# Substitutions in a minibinder against endoribonuclease YbeY

Our target is endoribonuclease YbeY from an Actinomycetes bacterium.

Target sequence: MTIEVNNSSGQLVPSQEVTSLLTFAMSALKLNPECDLNVGFIDDDYMTELHIKWMDEPGSTDVLSFPMDMPEKPGEVVTLGDIMISPTFAAVQAKTAGHSSDHEIFILATHGLLHIIGYDHADPEEERIMFALQEKIVEEWKQAQ

Starting minibinder sequence: RLRERVLAVLEELRRQLEAKVGEPVEIRDIRMAFLDPPRGSRYRGVLAVEATALDAAGRPVSVVERLKELSAEERVAFARELRRVEREQ

Folding the sequences together gives this model.
Amino acid sequence: MTIEVNNSSGQLVPSQEVTSLLTFAMSALKLNPECDLNVGFIDDDYMTELHIKWMDEPGSTDVLSFPMDMPEKPGEVVTLGDIMISPTFAAVQAKTAGHSSDHEIFILATHGLLHIIGYDHADPEEERIMFALQEKIVEEWKQAQ
Amino acid sequence: RLRERVLAVLEELRRQLEAKVGEPVEIRDIRMAFLDPPRGSRYRGVLAVEATALDAAGRPVSVVERLKELSAEERVAFARELRRVEREQ
């Protein structure tokens, strides 16, 4: 199993769909399907602790990515890292955005993977590219199911 | 140049650990996190690097450096080089 999903958040989360989505996303991003990736759904208290520790910023957030290794050659098998998601925070964002909590989680999981491999949204053009790619991957995955 | 910057960060982390422990230490573990910038922020995002050593009683002691001036591509390159340096030691 190259993608592992663990849920300690106390919320119902779409774990099997997230595994399927990230498998699809890795293929779309030309990553070796044998690369390891871990996803953790965590409660907001733990996310707050992580956010303070790593970002030195108060409060919770939606997703944090913890890279481990990156392929140096095409097709190299590595452990990419961990993606931590707060489904509670995601539900709040989904309501504001006008879509389902599951859809928000799909976007956040894809977002975390894109960060691990070197995408960013620090300026408007980078944001447009990254967010367009996130939406494209999620929509194409949905169509392929 | 990238390697020199990686070595400088590792040396700074080691100095901070030695200050906390009160004696020379060996870094036992390195963890990294890629973090989104806050929405509307002027910086590109954060690569946080945590180094852990053991004190004289065998208890873990950690310090964190936060690198805010790197592009996403530079953060990946930094993390890759740091892992390479770590493997060499």
């Amino acid at each position: 199993m190259t993608i592992e999903v663990n849920n300690s958040s106390g919320q119902l989360v779409p774990s099997q769909e997230v595994t399927s989505l990230l498998t699809f996303a890795m293929s779309a991003l030309k990553l070796n399907p044998e690369c390891d990736l871990n996803v953790g759904f965590i409660d907001d208290d733990y996310m707050t602790e992580l956010h303070i520790k790593w970002m030195d910023e108060p409060g919770s957030t939606d997703v944090l990515s913890f890279p481990m290794d990156m392929p140096e050659k095409p097709g190299e098998v590595v452990t990419l890292g961990d993606i931590m998601i707060s489904p509670t925070f995601a539900a709040v964002q989904a309501k504001t955005a006008g879509h389902s909590s599951d859809h928000e989680i799909f976007i956040l999981a894809t977002h975390g993977l894109l960060h691990i491999i070197g995408y960013d949204h620090a300026d408007p053009e980078e944001e447009r590219i990254m967010f367009a790619l996130q939406e494209k991957i999620v929509e194409e995955w949905k169509q392929a199911q | 140049r990238l390697r020199e910057r990686v070595l400088a960060v590792l040396e700074e982390l080691r100095r901070q650990l030695e200050a906390k422990v009160g004696e020379p230490v060996e870094i036992r573990d390195i963890r990294m996190a890629f973090l989104d910038p806050p929405r509307g922020s002027r910086y590109r995002g954060v690569l946080a690097v945590e180094a852990t050593a053991l004190d004289a009683a065998g208890r873990p002691v950690s310090v964190v450096e936060r690198l805010k001036e790197l592009s996403a591509e530079e953060r990946v390159a930094f993390a890759r080089e740091l892992r390479r340096v770590e493997r060499e030691q």

All the structures and effects on binding that follow are computed predictions, not measurements.

## E50R

We begin with E50R, on the binder's second strand, which is predicted to leave binding about the same. The original glutamate forms a salt bridge with the target's K53 and rests against its W54. Arginine keeps the tryptophan contact but puts a positive charge beside the lysine. You might expect a penalty for that, so the result suggests that this salt bridge is dispensable. We stay with the starting design.

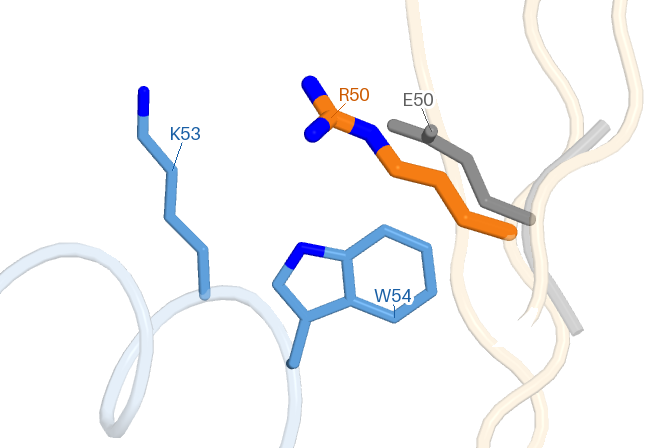
E50R beside target K53 and W54, with the old side chain in gray, the new one in orange and the target's residues in blue. In every panel, a dashed line is a polar contact in that particular model; the text goes by what most predictions agree on, which may be fewer bonds.

## R44A

Next comes R44A, in a binder loop, and predicted binding hardly moves. Arginine touches the target's A122, and so does the much shorter alanine. Some contacts appear elsewhere, including a salt bridge from binder R87 to target D69, but they bring no net benefit. The long arginine seems to contribute little here, and the substitution is not kept.

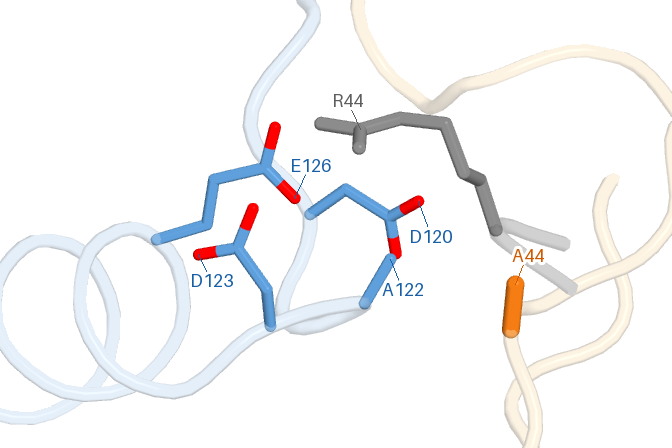
R44A with target residues D120, A122, D123 and E126.

## G45D

G45D, on the second strand, is predicted to make no real difference to binding. Glycine only grazes the target's D120. Aspartate adds a hydrogen bond to target H115, while also bringing its negative charge close to that of D120. The gain and the repulsion may cancel, and we keep the glycine.

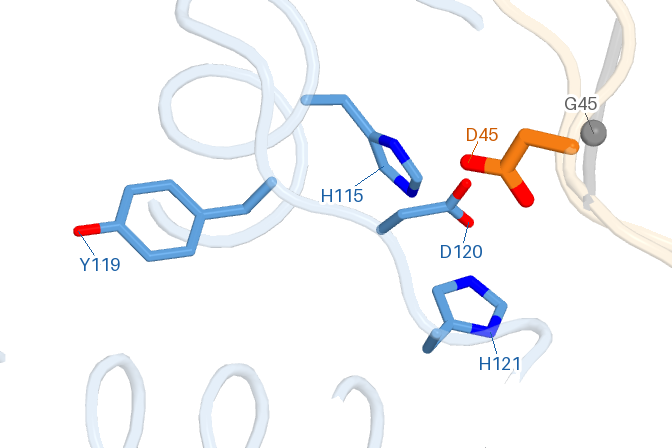
G45D near target H115, Y119, D120 and H121.

## V76F

With V76F, in the binder's second helix, predicted binding is essentially unchanged. Valine is barely within reach of the target's M70, I117 and G118, whereas phenylalanine lies against them. There appears to be room for a larger hydrophobic group, but filling it earns nothing, so the starting design is still the best design so far.

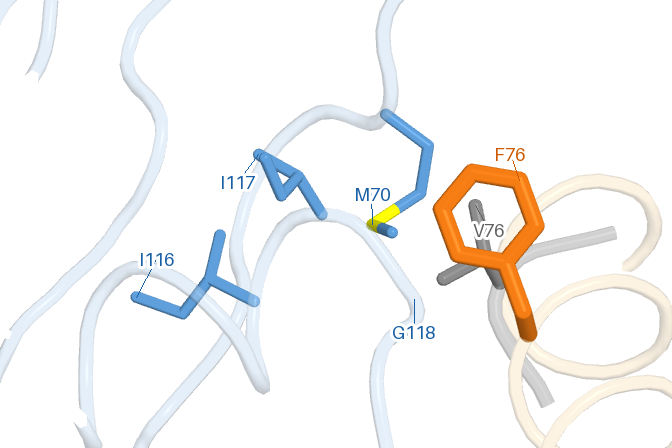
V76F facing target M70, I116, I117 and G118.

## P37R

Back in the loop, P37R is predicted neither to strengthen nor to weaken binding. Proline sits against the target's H121. Arginine gives that up to contact target M55 and form a salt bridge with E57, while binder R39 comes to touch target F131. This looks like an even trade, and proline stays.

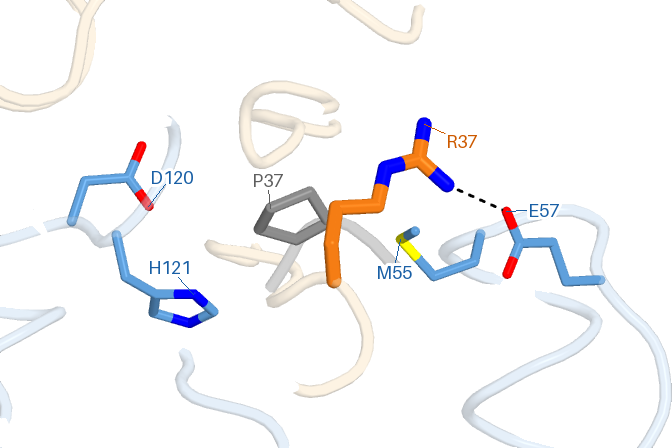
P37R among target residues M55, E57, D120 and H121.

## R44M

The loop substitution R44M is predicted to improve binding. Curiously, arginine touches the target's A122, while methionine has no stable partner on the target at all. The gains are elsewhere: binder M32, A48 and V76 now meet target P67, M55 and G118, respectively.

Each of those contacts also turns up in mutants with no predicted benefit, so they don't explain the result. Nor does simply removing the charge, since alanine does that too. We carry R44M forward as the best design so far.

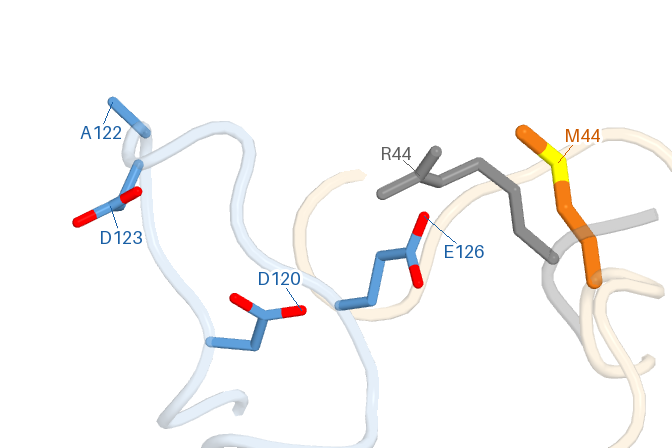
R44M with target residues D120, A122, D123 and E126.

## E50A

On that new background, E50A is predicted to weaken binding. Glutamate on the second strand pairs with the target's K53 and lies along W54, and alanine is probably too short to do either job. The mutant has no reliably placed complex, so we can't inspect its contacts. Since arginine is tolerated here in the starting design, lost reach is a likelier cause than lost negative charge. We keep E50.

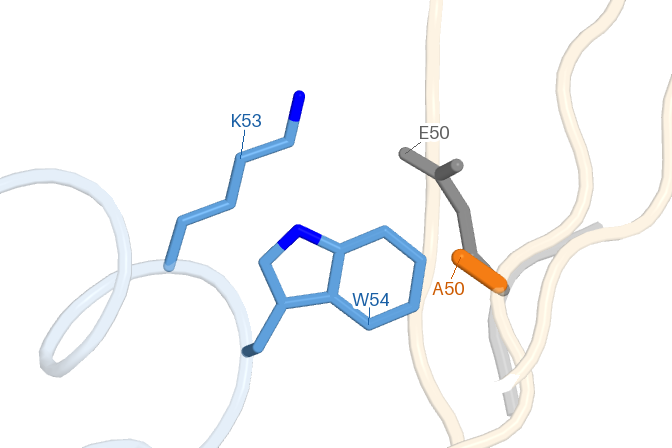
E50A next to target K53 and W54.

## E50I

At the same position, E50I is predicted to weaken binding sharply, and we discard it. Again the binding arrangement is uncertain. Isoleucine cannot pair with the target's K53, and being hydrophobic is evidently not enough to replace glutamate against W54. Taking arginine, alanine and isoleucine together, we can infer a preference for a long, flexible side chain whose stem lies along the ring and whose charged tip stays near water.

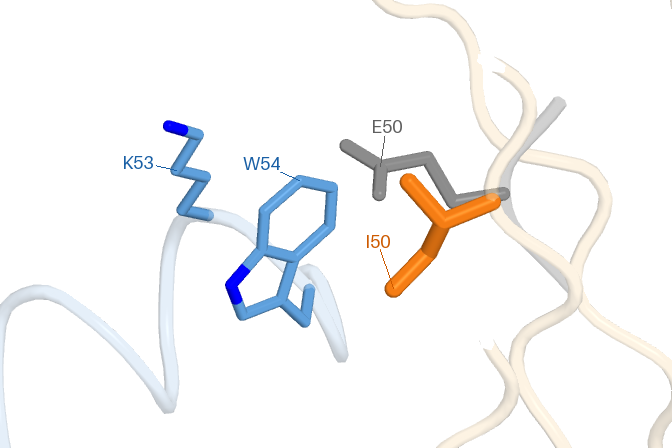
E50I next to target K53 and W54.

## A48L

A48L, also on the second strand, is predicted to impair binding severely. In the best design so far, alanine's methyl group fits against the target's W54 and M55. With leucine, the binder can't be placed with confidence. A plausible reading is that the space is already full, and a larger side chain would push the strand away from the target. Alanine stays.

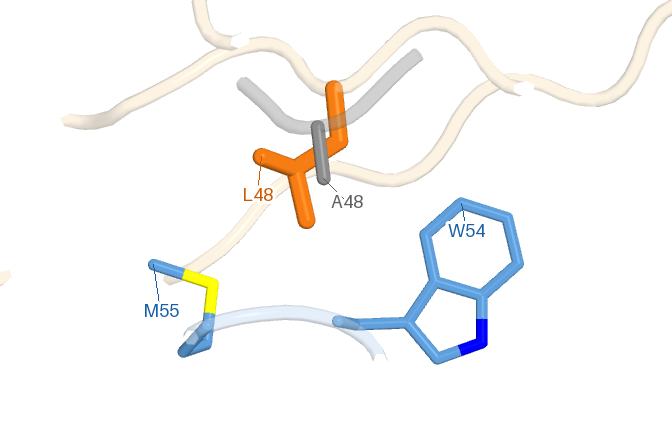
A48L facing target W54 and M55.

## V76H

In the second helix, V76H is predicted to diminish binding. Valine now contacts the target's M70 and G118, and the histidine mutant gives no trustworthy complex to compare. Recall that phenylalanine is tolerated here in the starting design, so ring size alone seems an unlikely cause. More probably, histidine's polar nitrogens are poorly suited to this largely nonpolar patch. We retain valine.

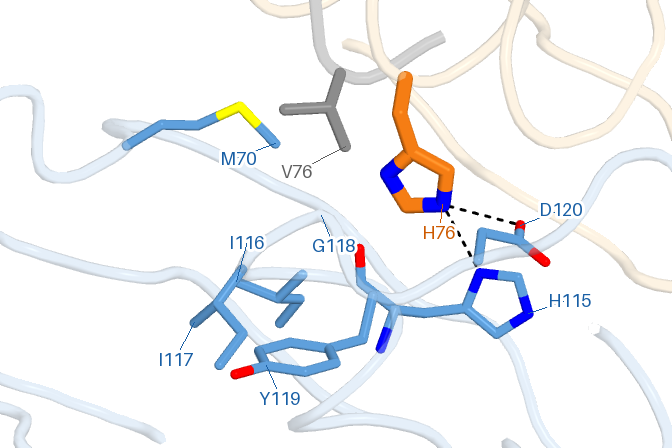
V76H with target M70 and the stretch from H115 to D120.

## R84Y

Farther along that helix, R84Y is predicted to impair binding. Arginine forms a salt bridge with E72 in a target loop. Tyrosine has no positive charge to offer, which may account for the loss, although the mutant's position on the target is too uncertain to show what the ring does. R84 remains.

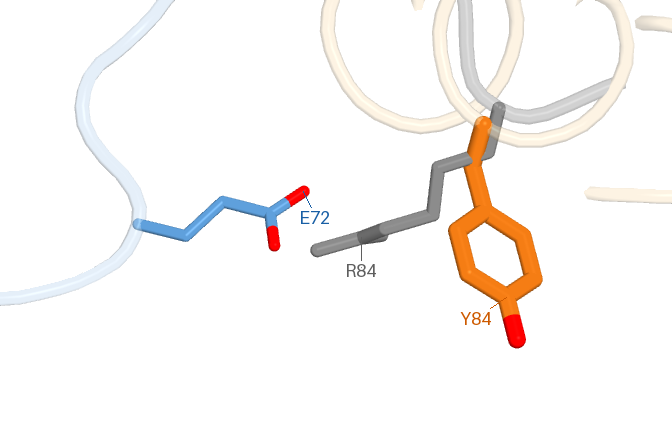
R84Y beside target E72.

## R66F

Moving to the third strand, R66F is predicted to diminish binding greatly. This arginine donates hydrogen bonds to the backbone of the target's K53 and W54, and it lies against W54, M55 and D56. Phenylalanine can supply a packing surface, but its side chain cannot donate those bonds. No dependable complex emerges, so we can only infer that gripping the backbone at the end of this target helix matters. We keep the arginine.

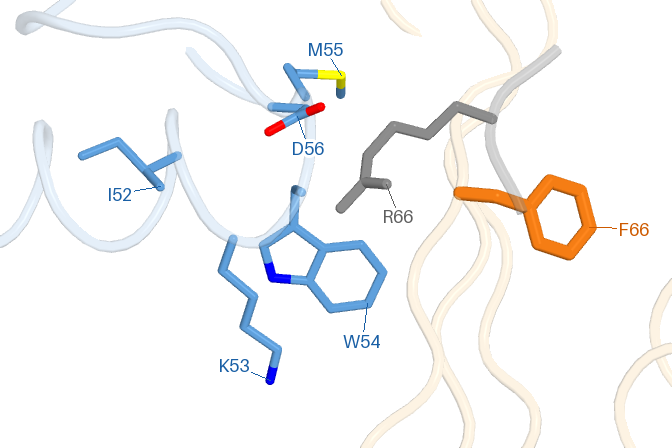
R66F, with the mutant laid onto the earlier design's pose, beside target residues I52 to D56.

## L35H

On the first strand, L35H is predicted to strengthen binding. Leucine nestles among the target's H51, M55 and L64. Histidine preserves those contacts, and it also reaches target T61 and forms a hydrogen bond with it. The likely advantage is that the ring fills much the same space while satisfying a polar neighbor, which leucine's side chain cannot do. L35H joins R44M in the best design so far.

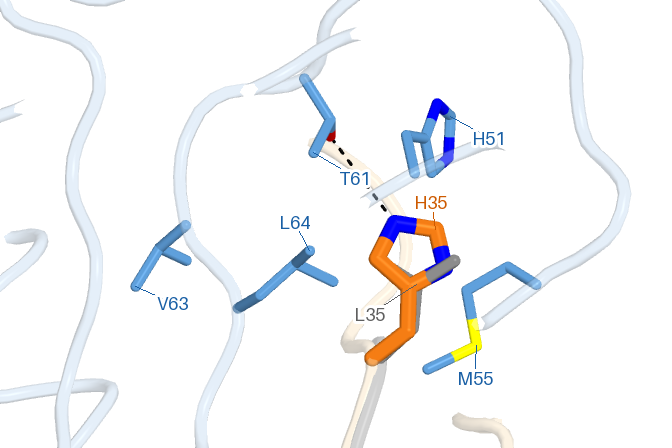
L35H among target H51, M55, T61, V63 and L64.

## F34Y

Next door, F34Y is predicted to weaken binding drastically. F34 makes a backbone-to-backbone hydrogen bond with S65 on a target strand, and it fits against target S65, P67 and H115. Tyrosine adds only a hydroxyl group, yet the binder no longer has a well-defined place on the target. Perhaps the hydroxyl finds no room, or would be buried without a partner. We keep phenylalanine.

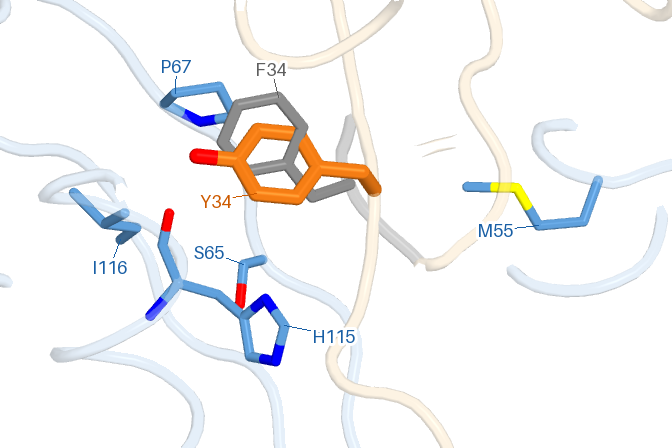
F34Y, with the mutant laid onto the earlier design's pose, near target M55, S65, P67, H115 and I116.

## P38L

P38L, in the loop after the first strand, is predicted to boost binding. Proline only skims the target's D62 and Q93. Leucine settles against target I107, L108, H111 and F131, and its backbone forms a hydrogen bond with D62. Nearby, binder D36 gains a backbone hydrogen bond to target H111, and binder R39 meets target Q93.

There are possible costs, as binder D36 approaches the like-charged target D120 and binder A48 loses touch with target M55. Leucine probably outweighs them by covering a hydrophobic patch and supplying the backbone NH that proline lacks. We carry it forward.

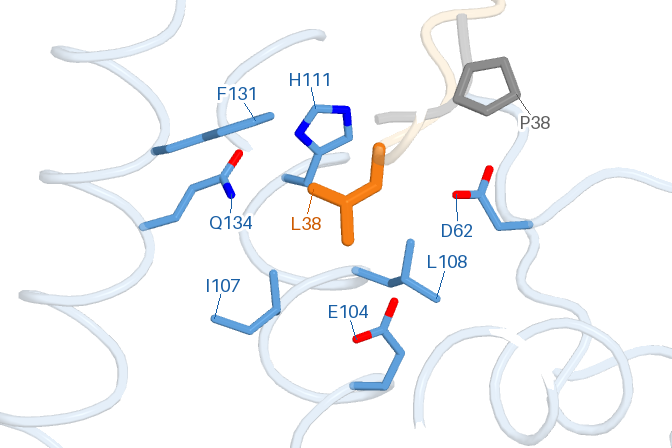
P38L, with the old binder laid onto the new pose, among target D62, E104, I107, L108, H111, F131 and Q134.

## D36E

In the same loop, D36E leaves predicted binding about where it is. Aspartate hydrogen-bonds to the target's H115 and, through its backbone, to H111. The longer glutamate keeps these bonds and adds another to target H121, but it remains close to the negative charge of D120. An extra hydrogen bond need not bring a net gain, and we stay with aspartate.

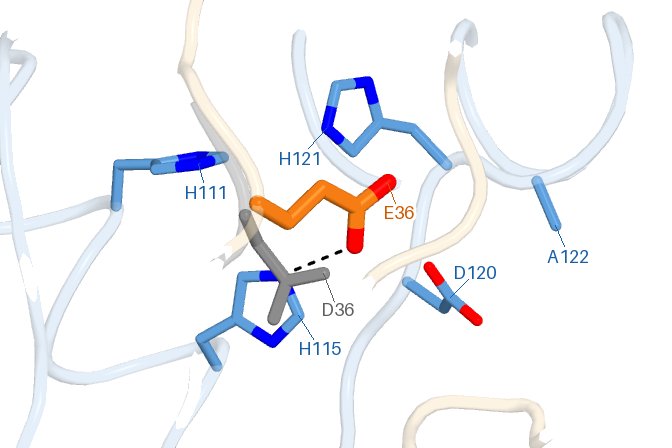
D36E with target H111, H115, D120, H121 and A122.

## V46T

On the second strand, V46T is predicted to improve binding. Valine and threonine have nearly the same shape, and both rest on the target's M55, so the local contacts don't explain the gain. Elsewhere, binder D36 is no longer close to target D120, and binder A72 loses its packing and backbone hydrogen bond with that same aspartate. Relief of charge repulsion may contribute, though that is a tentative reading. V46T becomes part of the best design so far.

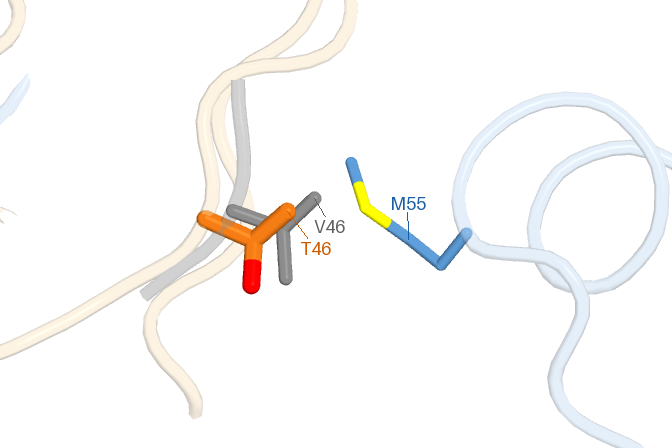
V46T against target M55.

## P37Q

Returning to the loop, P37Q is predicted to impair binding. By now proline only brushes the target's T61, D62 and H111, and glutamine finds no lasting contact. Binder F34 also loses its contact with target I116, as does binder R80 with target E72.

Proline may help hold the loop in shape. Arginine, tolerated here in the starting design, makes new contacts that could offset the lost rigidity, whereas glutamine offers no such compensation. We keep proline.

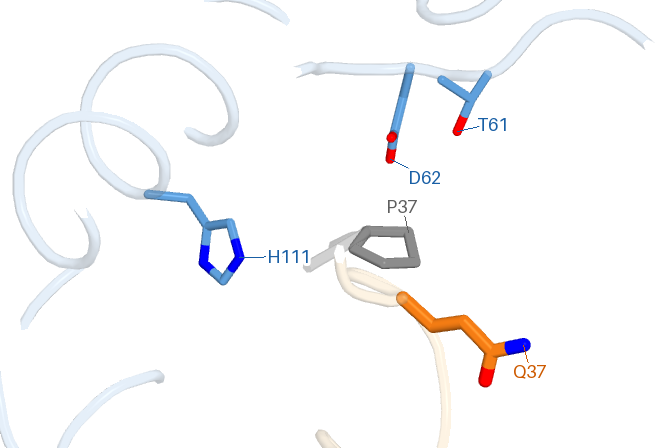
P37Q near target T61, D62 and H111.

## L35H+P38L+R44M+V46T

The best design overall is L35H+P38L+R44M+V46T. Together, these substitutions are predicted to strengthen binding greatly over the starting design, and the interface is modelled with confidence.

Final sequence: RLRERVLAVLEELRRQLEAKVGEPVEIRDIRMAFHDPLRGSRYMGTLAVEATALDAAGRPVSVVERLKELSAEERVAFARELRRVEREQ

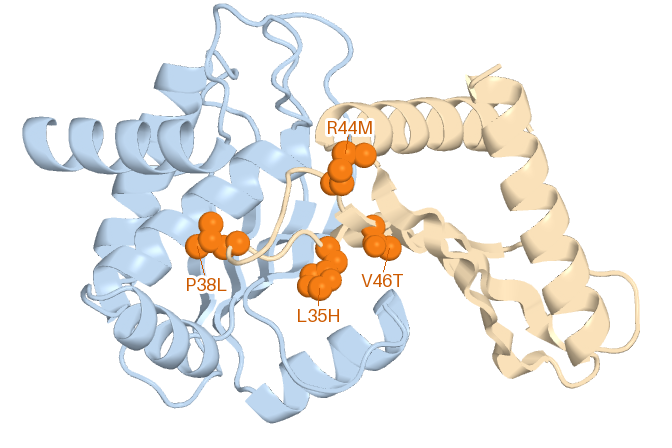
The whole final complex, with the target in pale blue, the binder in pale orange and the side chains that differ from the start as orange spheres.

So what does this target want from a binder? Around the target's K53, W54 and M55, the predictions favor a small alanine at binder position 48, a long charged side chain at 50, and an arginine at 66 that can hydrogen-bond to the backbone. Threonine is preferred to valine at 46, and methionine to arginine or alanine at 44, though the reasons are unclear.

Along the binder's first strand and the loop after it, the predictions favor phenylalanine at 34, histidine at 35 to combine packing with a hydrogen bond to target T61, and leucine at 38 to cover target I107 and L108. Either acidic residue serves at 36, beside the target's histidines. In the second helix, they favor a nonpolar side chain at 76, facing target M70, and arginine at 84, facing target E72.

The largest predicted losses come from extra bulk at binder position 48, isoleucine at 50, phenylalanine at 66 and a hydroxyl on the ring at 34. Alanine at 50, histidine at 76, tyrosine at 84 and glutamine at 37 are also best avoided. Added contacts alone often change nothing: the predictions favor preserving the close fits already present while matching each new side chain to both the shape and the polarity of its site.